The starting design was a nanobody (VHH) against an Sm domain-containing protein from Nematocida, and it sat with CDR3 along a target strand and CDR1 and CDR2 on the adjoining surface. Every structure and binding effect here was computed by a predictive model, not measured.

Target sequence: MEQISEFIDCPVSVRTYCGSNYYGTLLAIDQYLNIVLQNATIDSGIKKGFLFVKGSNILLLTLVE

Starting nanobody: QVQLQESGGGLVQAGDSLRLSCTTSGSTSSIYLMGWFRQAPGEEREFGASISRGGFTIYADSVKGRFTISRDNAKNTVYLQMNSLKAEDTAVYYCAAGSSIISKDPEGYDYWGQGTQVTVSS

Co-folded model of the target and the binder:
Amino acid sequence: MEQISEFIDCPVSVRTYCGSNYYGTLLAIDQYLNIVLQNATIDSGIKKGFLFVKGSNILLLTLVE
Amino acid sequence: QVQLQESGGGLVQAGDSLRLSCTTSGSTSSIYLMGWFRQAPGEEREFGASISRGGFTIYADSVKGRFTISRDNAKNTVYLQMNSLKAEDTAVYYCAAGSSIISKDPEGYDYWGQGTQVTVSS
């Protein structure tokens, strides 16, 4: 597997091409950049136990301090 | 502090190849992502390609199949191999570095080179 899995279990922020922002713990990532966030917060304040984000929608993925 | 220096730009004919280099120096331990952006006159900087510390690459659709990004960690250098160049590839090419996991947006990069001009004549 490629070396992008080093950020699993880290808190991350996601910005999508549609302008949405998500925050959560990076639980999984695959070779197509599809991700699953655990305990995610969507920019409207909506919370999800798990959130799937399709890799083609990801503009920016960063570590949250 | 991180410094980036691009080289390898120039004037070429359509269909030609050109290889850009970007050498990093300074405190690079926090750099997880390196990328190339380009900017034609009067346009915004456009994502071209990125490479993670572990070698994972992402390409803009406009260059996919023609450009290849690679890195040589021993030389602290990232390369952009540009094949089958077209007039629309004419731009200033910028090397960028940051701590983002993934970014196709300039915002995800903290350090930038001064740019190298690539001109493709028909």

Numbering runs sequentially along each chain, without an antibody scheme. In CDR3, I101 and I102 formed backbone hydrogen bonds with target L61, and K104 did so with target L59. The I101 side chain lay against target F7, L61, T62 and L63, I102 against target L33 and L61, and D105 against target L59. In CDR2, F56 covered target I4, Q31 and L33, and binder I58 also met that leucine. Y32 of CDR1 rested on target F7.

The first variant, G54L with K104S, was predicted to bind more weakly than the start. Binder G54 had only grazed target E2 and Q3, and serine could in principle have kept the backbone bond of K104. The variant could not be placed reliably, so the cause stayed unclear.

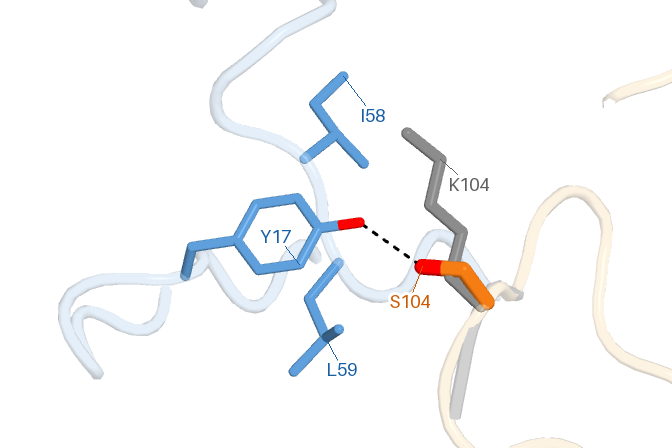
K104S near target Y17, I58 and L59, with the old side chain gray, the new one orange and target residues blue. Dashes in these pictures mark polar contacts in a single prediction; a bond that most other predictions lack is treated as absent in the text.

G54K, I58Q and S103G together had a negative predicted effect, with no dependable binding geometry. Glutamine may have suited target L33 less well than isoleucine, or glycine may have loosened CDR3 beside target L59 and L60.

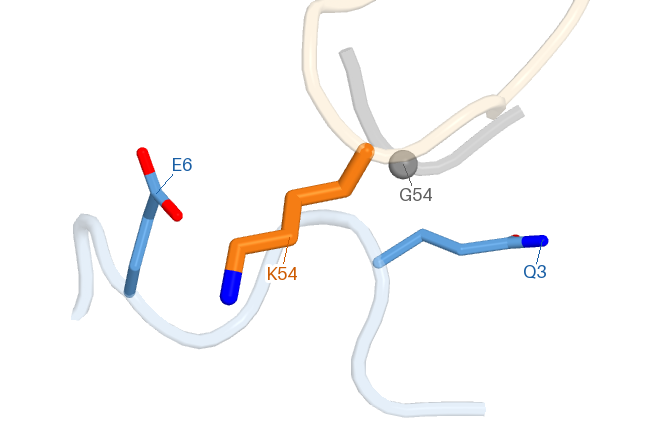
G54K beside target Q3 and E6.

I102Q with G108D was expected to hurt badly, and its placement was uncertain. Binder I102 had sat between target L33 and L61, where a polar amide would plausibly be costly to bury. The aspartate introduced near target L60 could also have contributed.

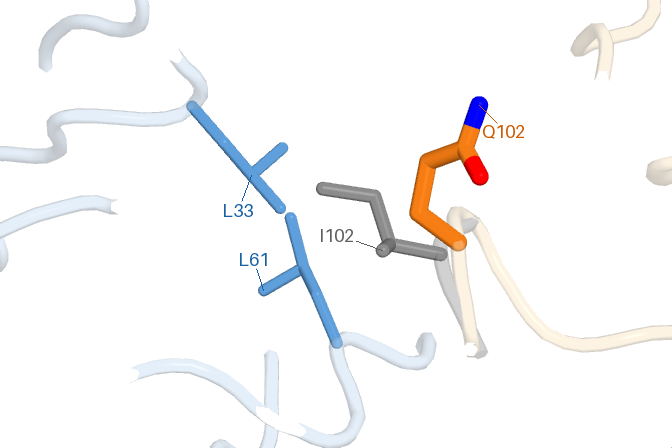
I102Q with target L33 and L61.

Combining I101W and I102W was predicted to destabilize the complex severely, and no convincing arrangement emerged. Tryptophan is still hydrophobic, so size was the likelier problem: two large rings may have held the binder's backbone away from target L61.

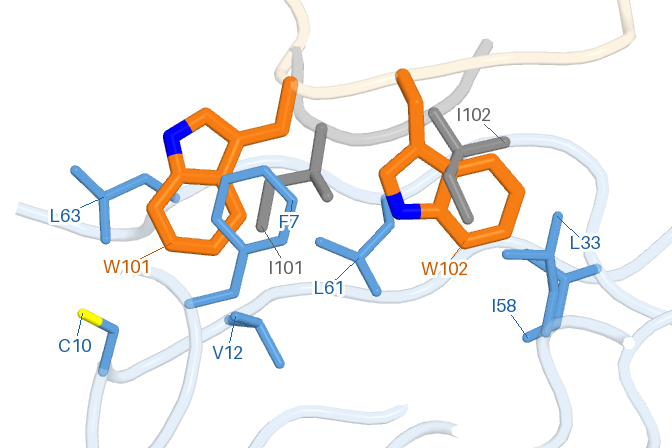
I101W and I102W among target F7, L33, L61 and L63.

For S52G with S103R, the predicted effect was strongly negative. Binder S52 had only brushed target I4, and S103 had skimmed target L59 and L60. Such light contacts did not explain the loss, and there was no trustworthy new structure to inspect.

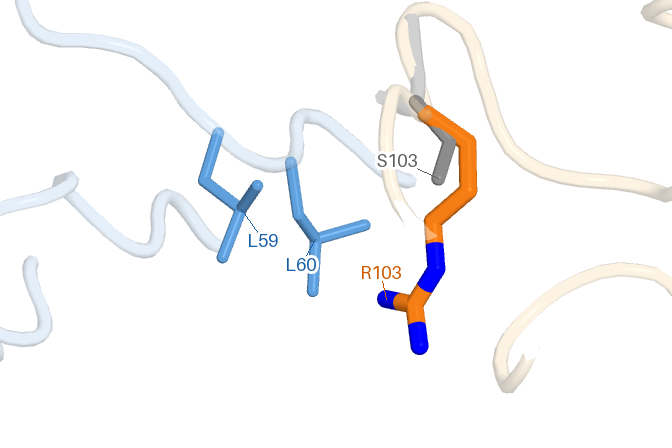
S103R next to target L59 and L60.

The variant carrying I101L and S103L was predicted to bind far more weakly, with no settled orientation. Both substitutions altered the stretch paired with the target strand, which suggested that hydrophobic side chains alone did not guarantee a fit there.

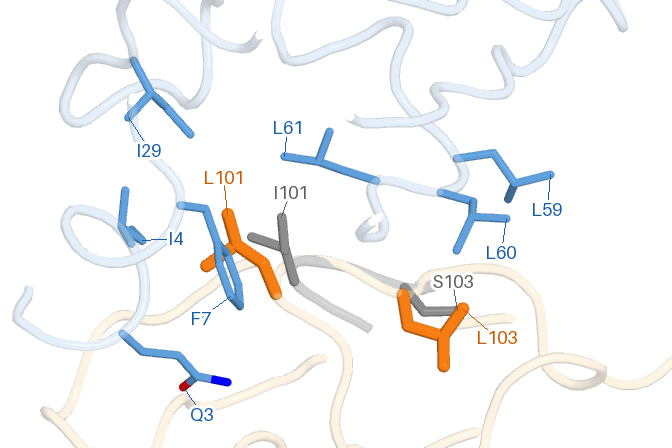
I101L and S103L with target F7, L59, L60 and L61.

F56L, I101L and K104R together left predicted binding essentially unchanged, so the start remained the working design. Binder R104 kept the backbone bond to target L59, reached target Y17, and hydrogen-bonded to the backbone of target G55 and I58. Binder E107 also gained contact with target L60. However, L56 lost target Q31 and L101 lost target T62, so gains and losses may have cancelled.

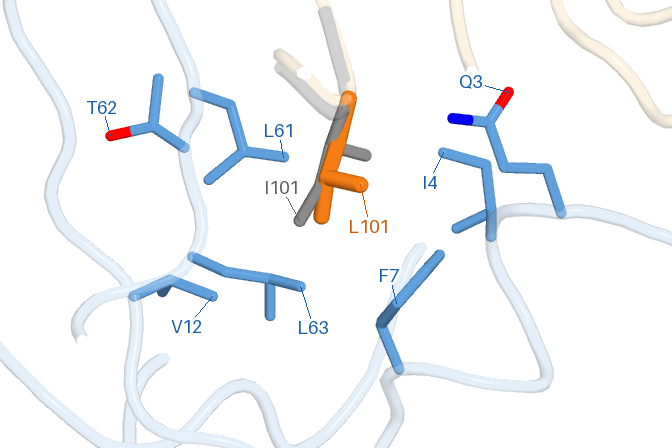
I101L amid target F7, L61, T62 and L63.

I58E, I102L and G108P were expected to hurt greatly as a set, and gave no credible complex. Possible reasons included a charge beside target L33, altered branching against target L61, and a proline restricting CDR3.

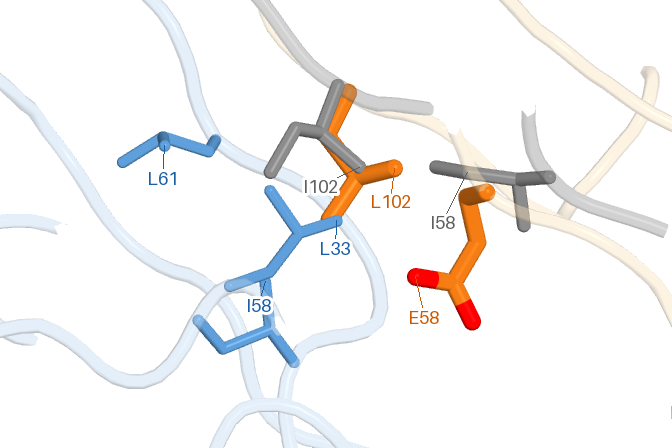
Binder I102L and I58E with target L33, I58 and L61.

With G54H, F56L and K104R, the nanobody was predicted to bind more tightly, and this became the working design. Where glycine had offered no side chain, H54 leaned on target E2 and hydrogen-bonded to target E6. Binder L56 held target I4 and L33, while R104 again engaged target Y17 and the backbone of G55 and I58, a role suited to arginine's several hydrogen bond donors. The neutral variant had shared F56L and K104R, so the difference lay in adding histidine, retaining I101, or both.

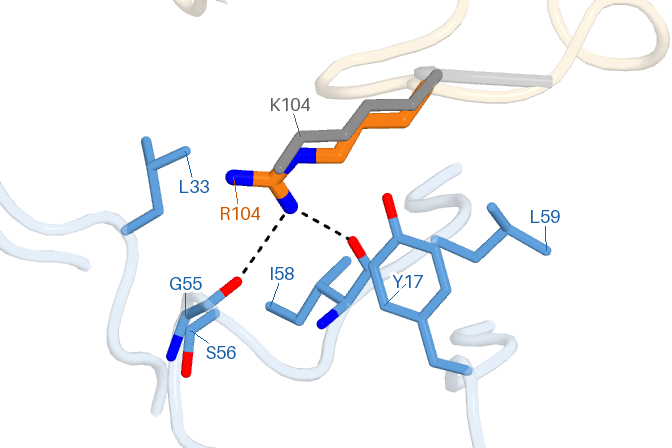
K104R with target Y17, G55, I58 and L59.

Adding Y32N and S100G to this working design had a negative predicted effect. Binder N32 still touched target F7, though probably less effectively than an aromatic ring. Binder G100 lost a faint contact with target L60 and may have made the loop too flexible. A new contact between binder E107 and that leucine did not compensate.

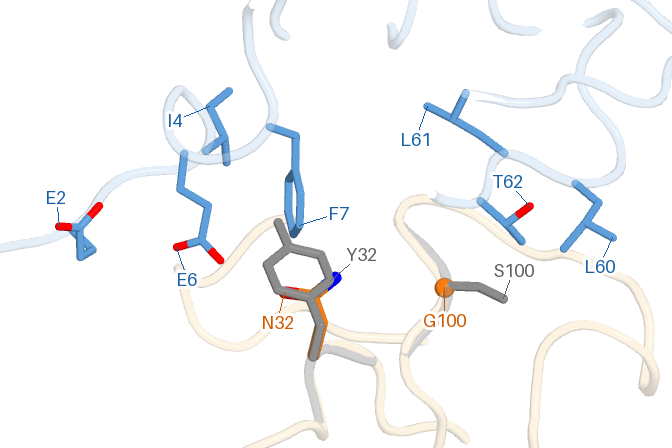
Y32N and S100G with target F7, L60, L61 and T62.

L56F with I101V was predicted to destabilize the complex. Binder position 56 still met target I4 and L33, and position 101 still met target F7, L61 and L63, so the contacts gave no explanation. Valine, one carbon smaller, may have filled its site less completely.

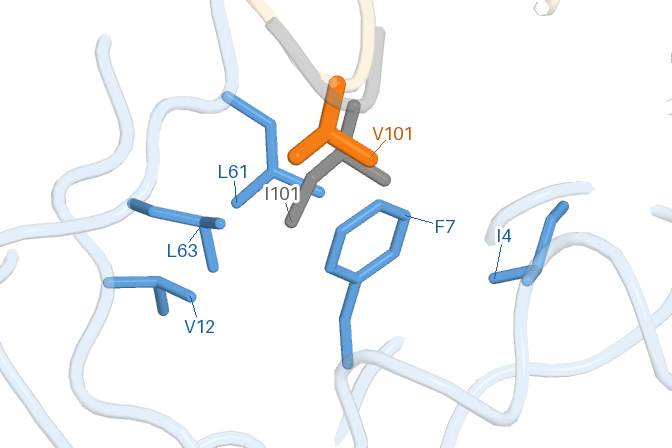
I101V facing target F7, L61 and L63.

I58S with S100A was expected to help, and both were carried forward. Binder S58 retained only a glancing contact with target L33, and A100 touched target L60, L61 and T62 as lightly as serine had. The gains came elsewhere: binder L56 reached target Q31, I102 reached target I58, and E107 reached target L60. The loops may have settled more closely, though neither substitution could be credited alone.

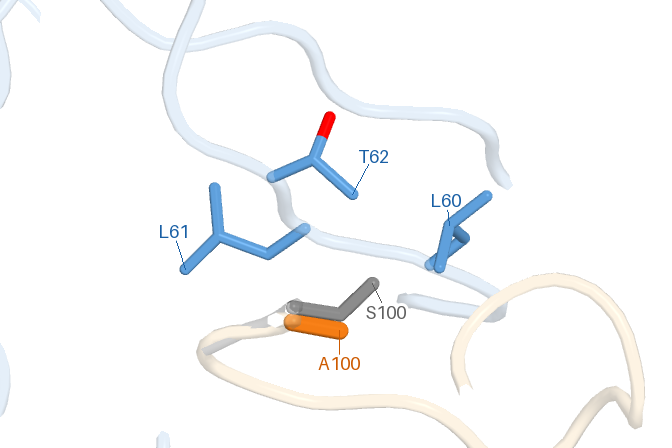
S100A alongside target L60, L61 and T62.

Y32N paired with G108E was predicted to bind much more weakly than the new working design, and its position on the target was unresolved. Both variants containing Y32N had now fared worse, hinting that tyrosine mattered beside target F7, although that substitution was never isolated.

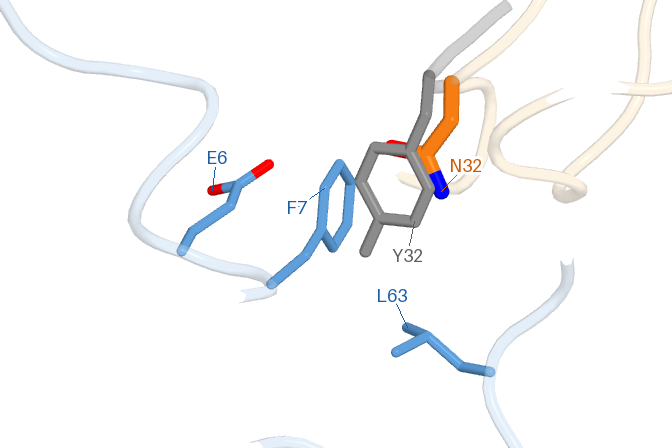
Y32N near target E6, F7 and L63.

The predicted effect of A100G with S103N was negative. Binder N103 made fuller contact with target L60, while G100 and E107 lost touch with it. Target F7 exchanged binder Y32 for H54 and L56, binder L56 left target Q31, and I101 gained target T62. As before, glycine at binder position 100 may have unsettled the loop.

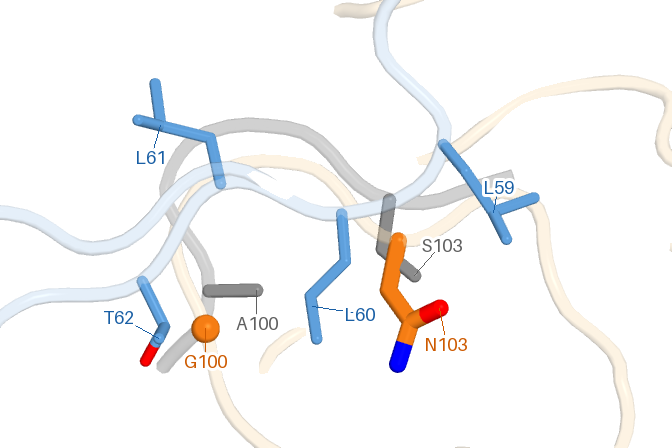
A100G and S103N along target L59, L60, L61 and T62.

S103N with G108E was predicted to stabilize the complex, and the pair joined the working design. Both new side chains lay against target L60, which their predecessors had only skimmed, while binder E107 gave up that contact. E108 also formed a salt bridge with target R15, a plausible source of the gain. Each substitution had appeared in a losing variant, which pointed toward their earlier partners, A100G and Y32N, as the liabilities.

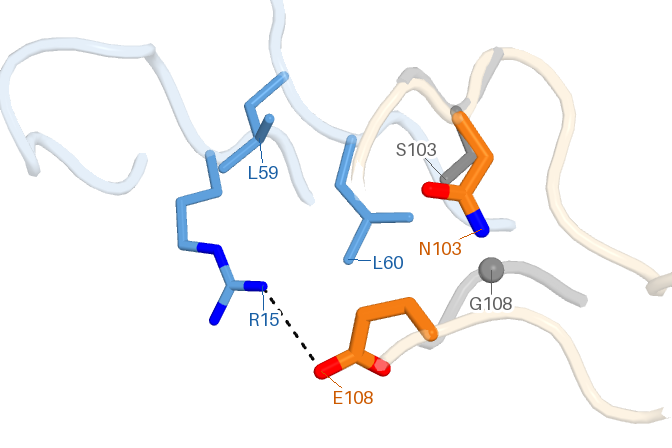
S103N and G108E with target R15, L59 and L60.

S52Y with I102R was expected to hurt severely, and no reliable complex was obtained. Binder I102 had nestled among target L33, I58 and L61, probably a poor environment for a charged group. Tyrosine also added bulk at binder position 52, which had lacked any consistent target contact.

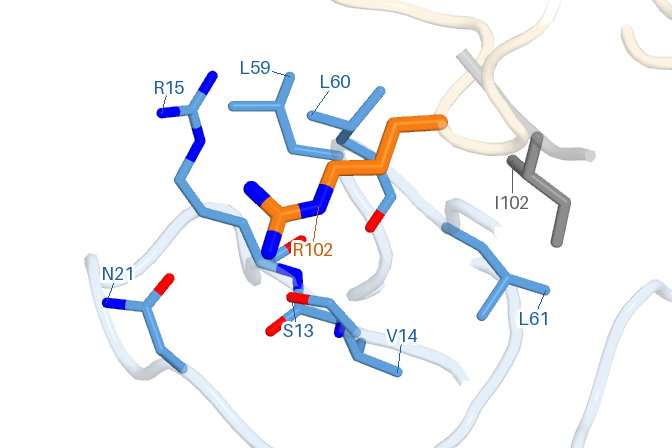
I102R, overlaid on the earlier design's pose, with target R15, L59, L60 and L61.

The best design overall therefore carried G54H, F56L, I58S, S100A, S103N, K104R and G108E. It was predicted to bind far more tightly than the start, through a confidently modelled interface that also included salt bridges from binder R53 to target E6 and from binder D105 to target R15.

Final nanobody: QVQLQESGGGLVQAGDSLRLSCTTSGSTSSIYLMGWFRQAPGEEREFGASISRHGLTSYADSVKGRFTISRDNAKNTVYLQMNSLKAEDTAVYYCAAGSAIINRDPEEYDYWGQGTQVTVSS

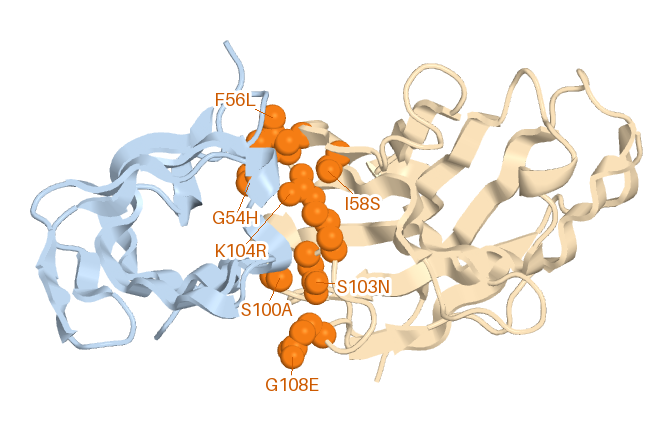
The whole final complex, with the target pale blue, the binder pale orange and side chains that differ from the start as orange spheres.

For this target, the predictions favor a CDR3 whose backbone pairs with target L59 and L61, with isoleucines at binder positions 101 and 102 covering target F7, L33, I58 and L61. Around that core, they favor binder Y32 against target F7, a hydrophobic residue at binder position 56 against target I4 and L33, a small alanine at binder position 100, and N103 over target L60. The preferred polar partners are binder R104 for target Y17 and the nearby backbone, R53 and H54 for target E6, and acidic D105 and E108 for target R15. They disfavor polar or charged residues at binder position 102, paired bulky rings at 101 and 102, glycine at 100 and asparagine at 32, although each of these warnings rests on substitutions made in combination.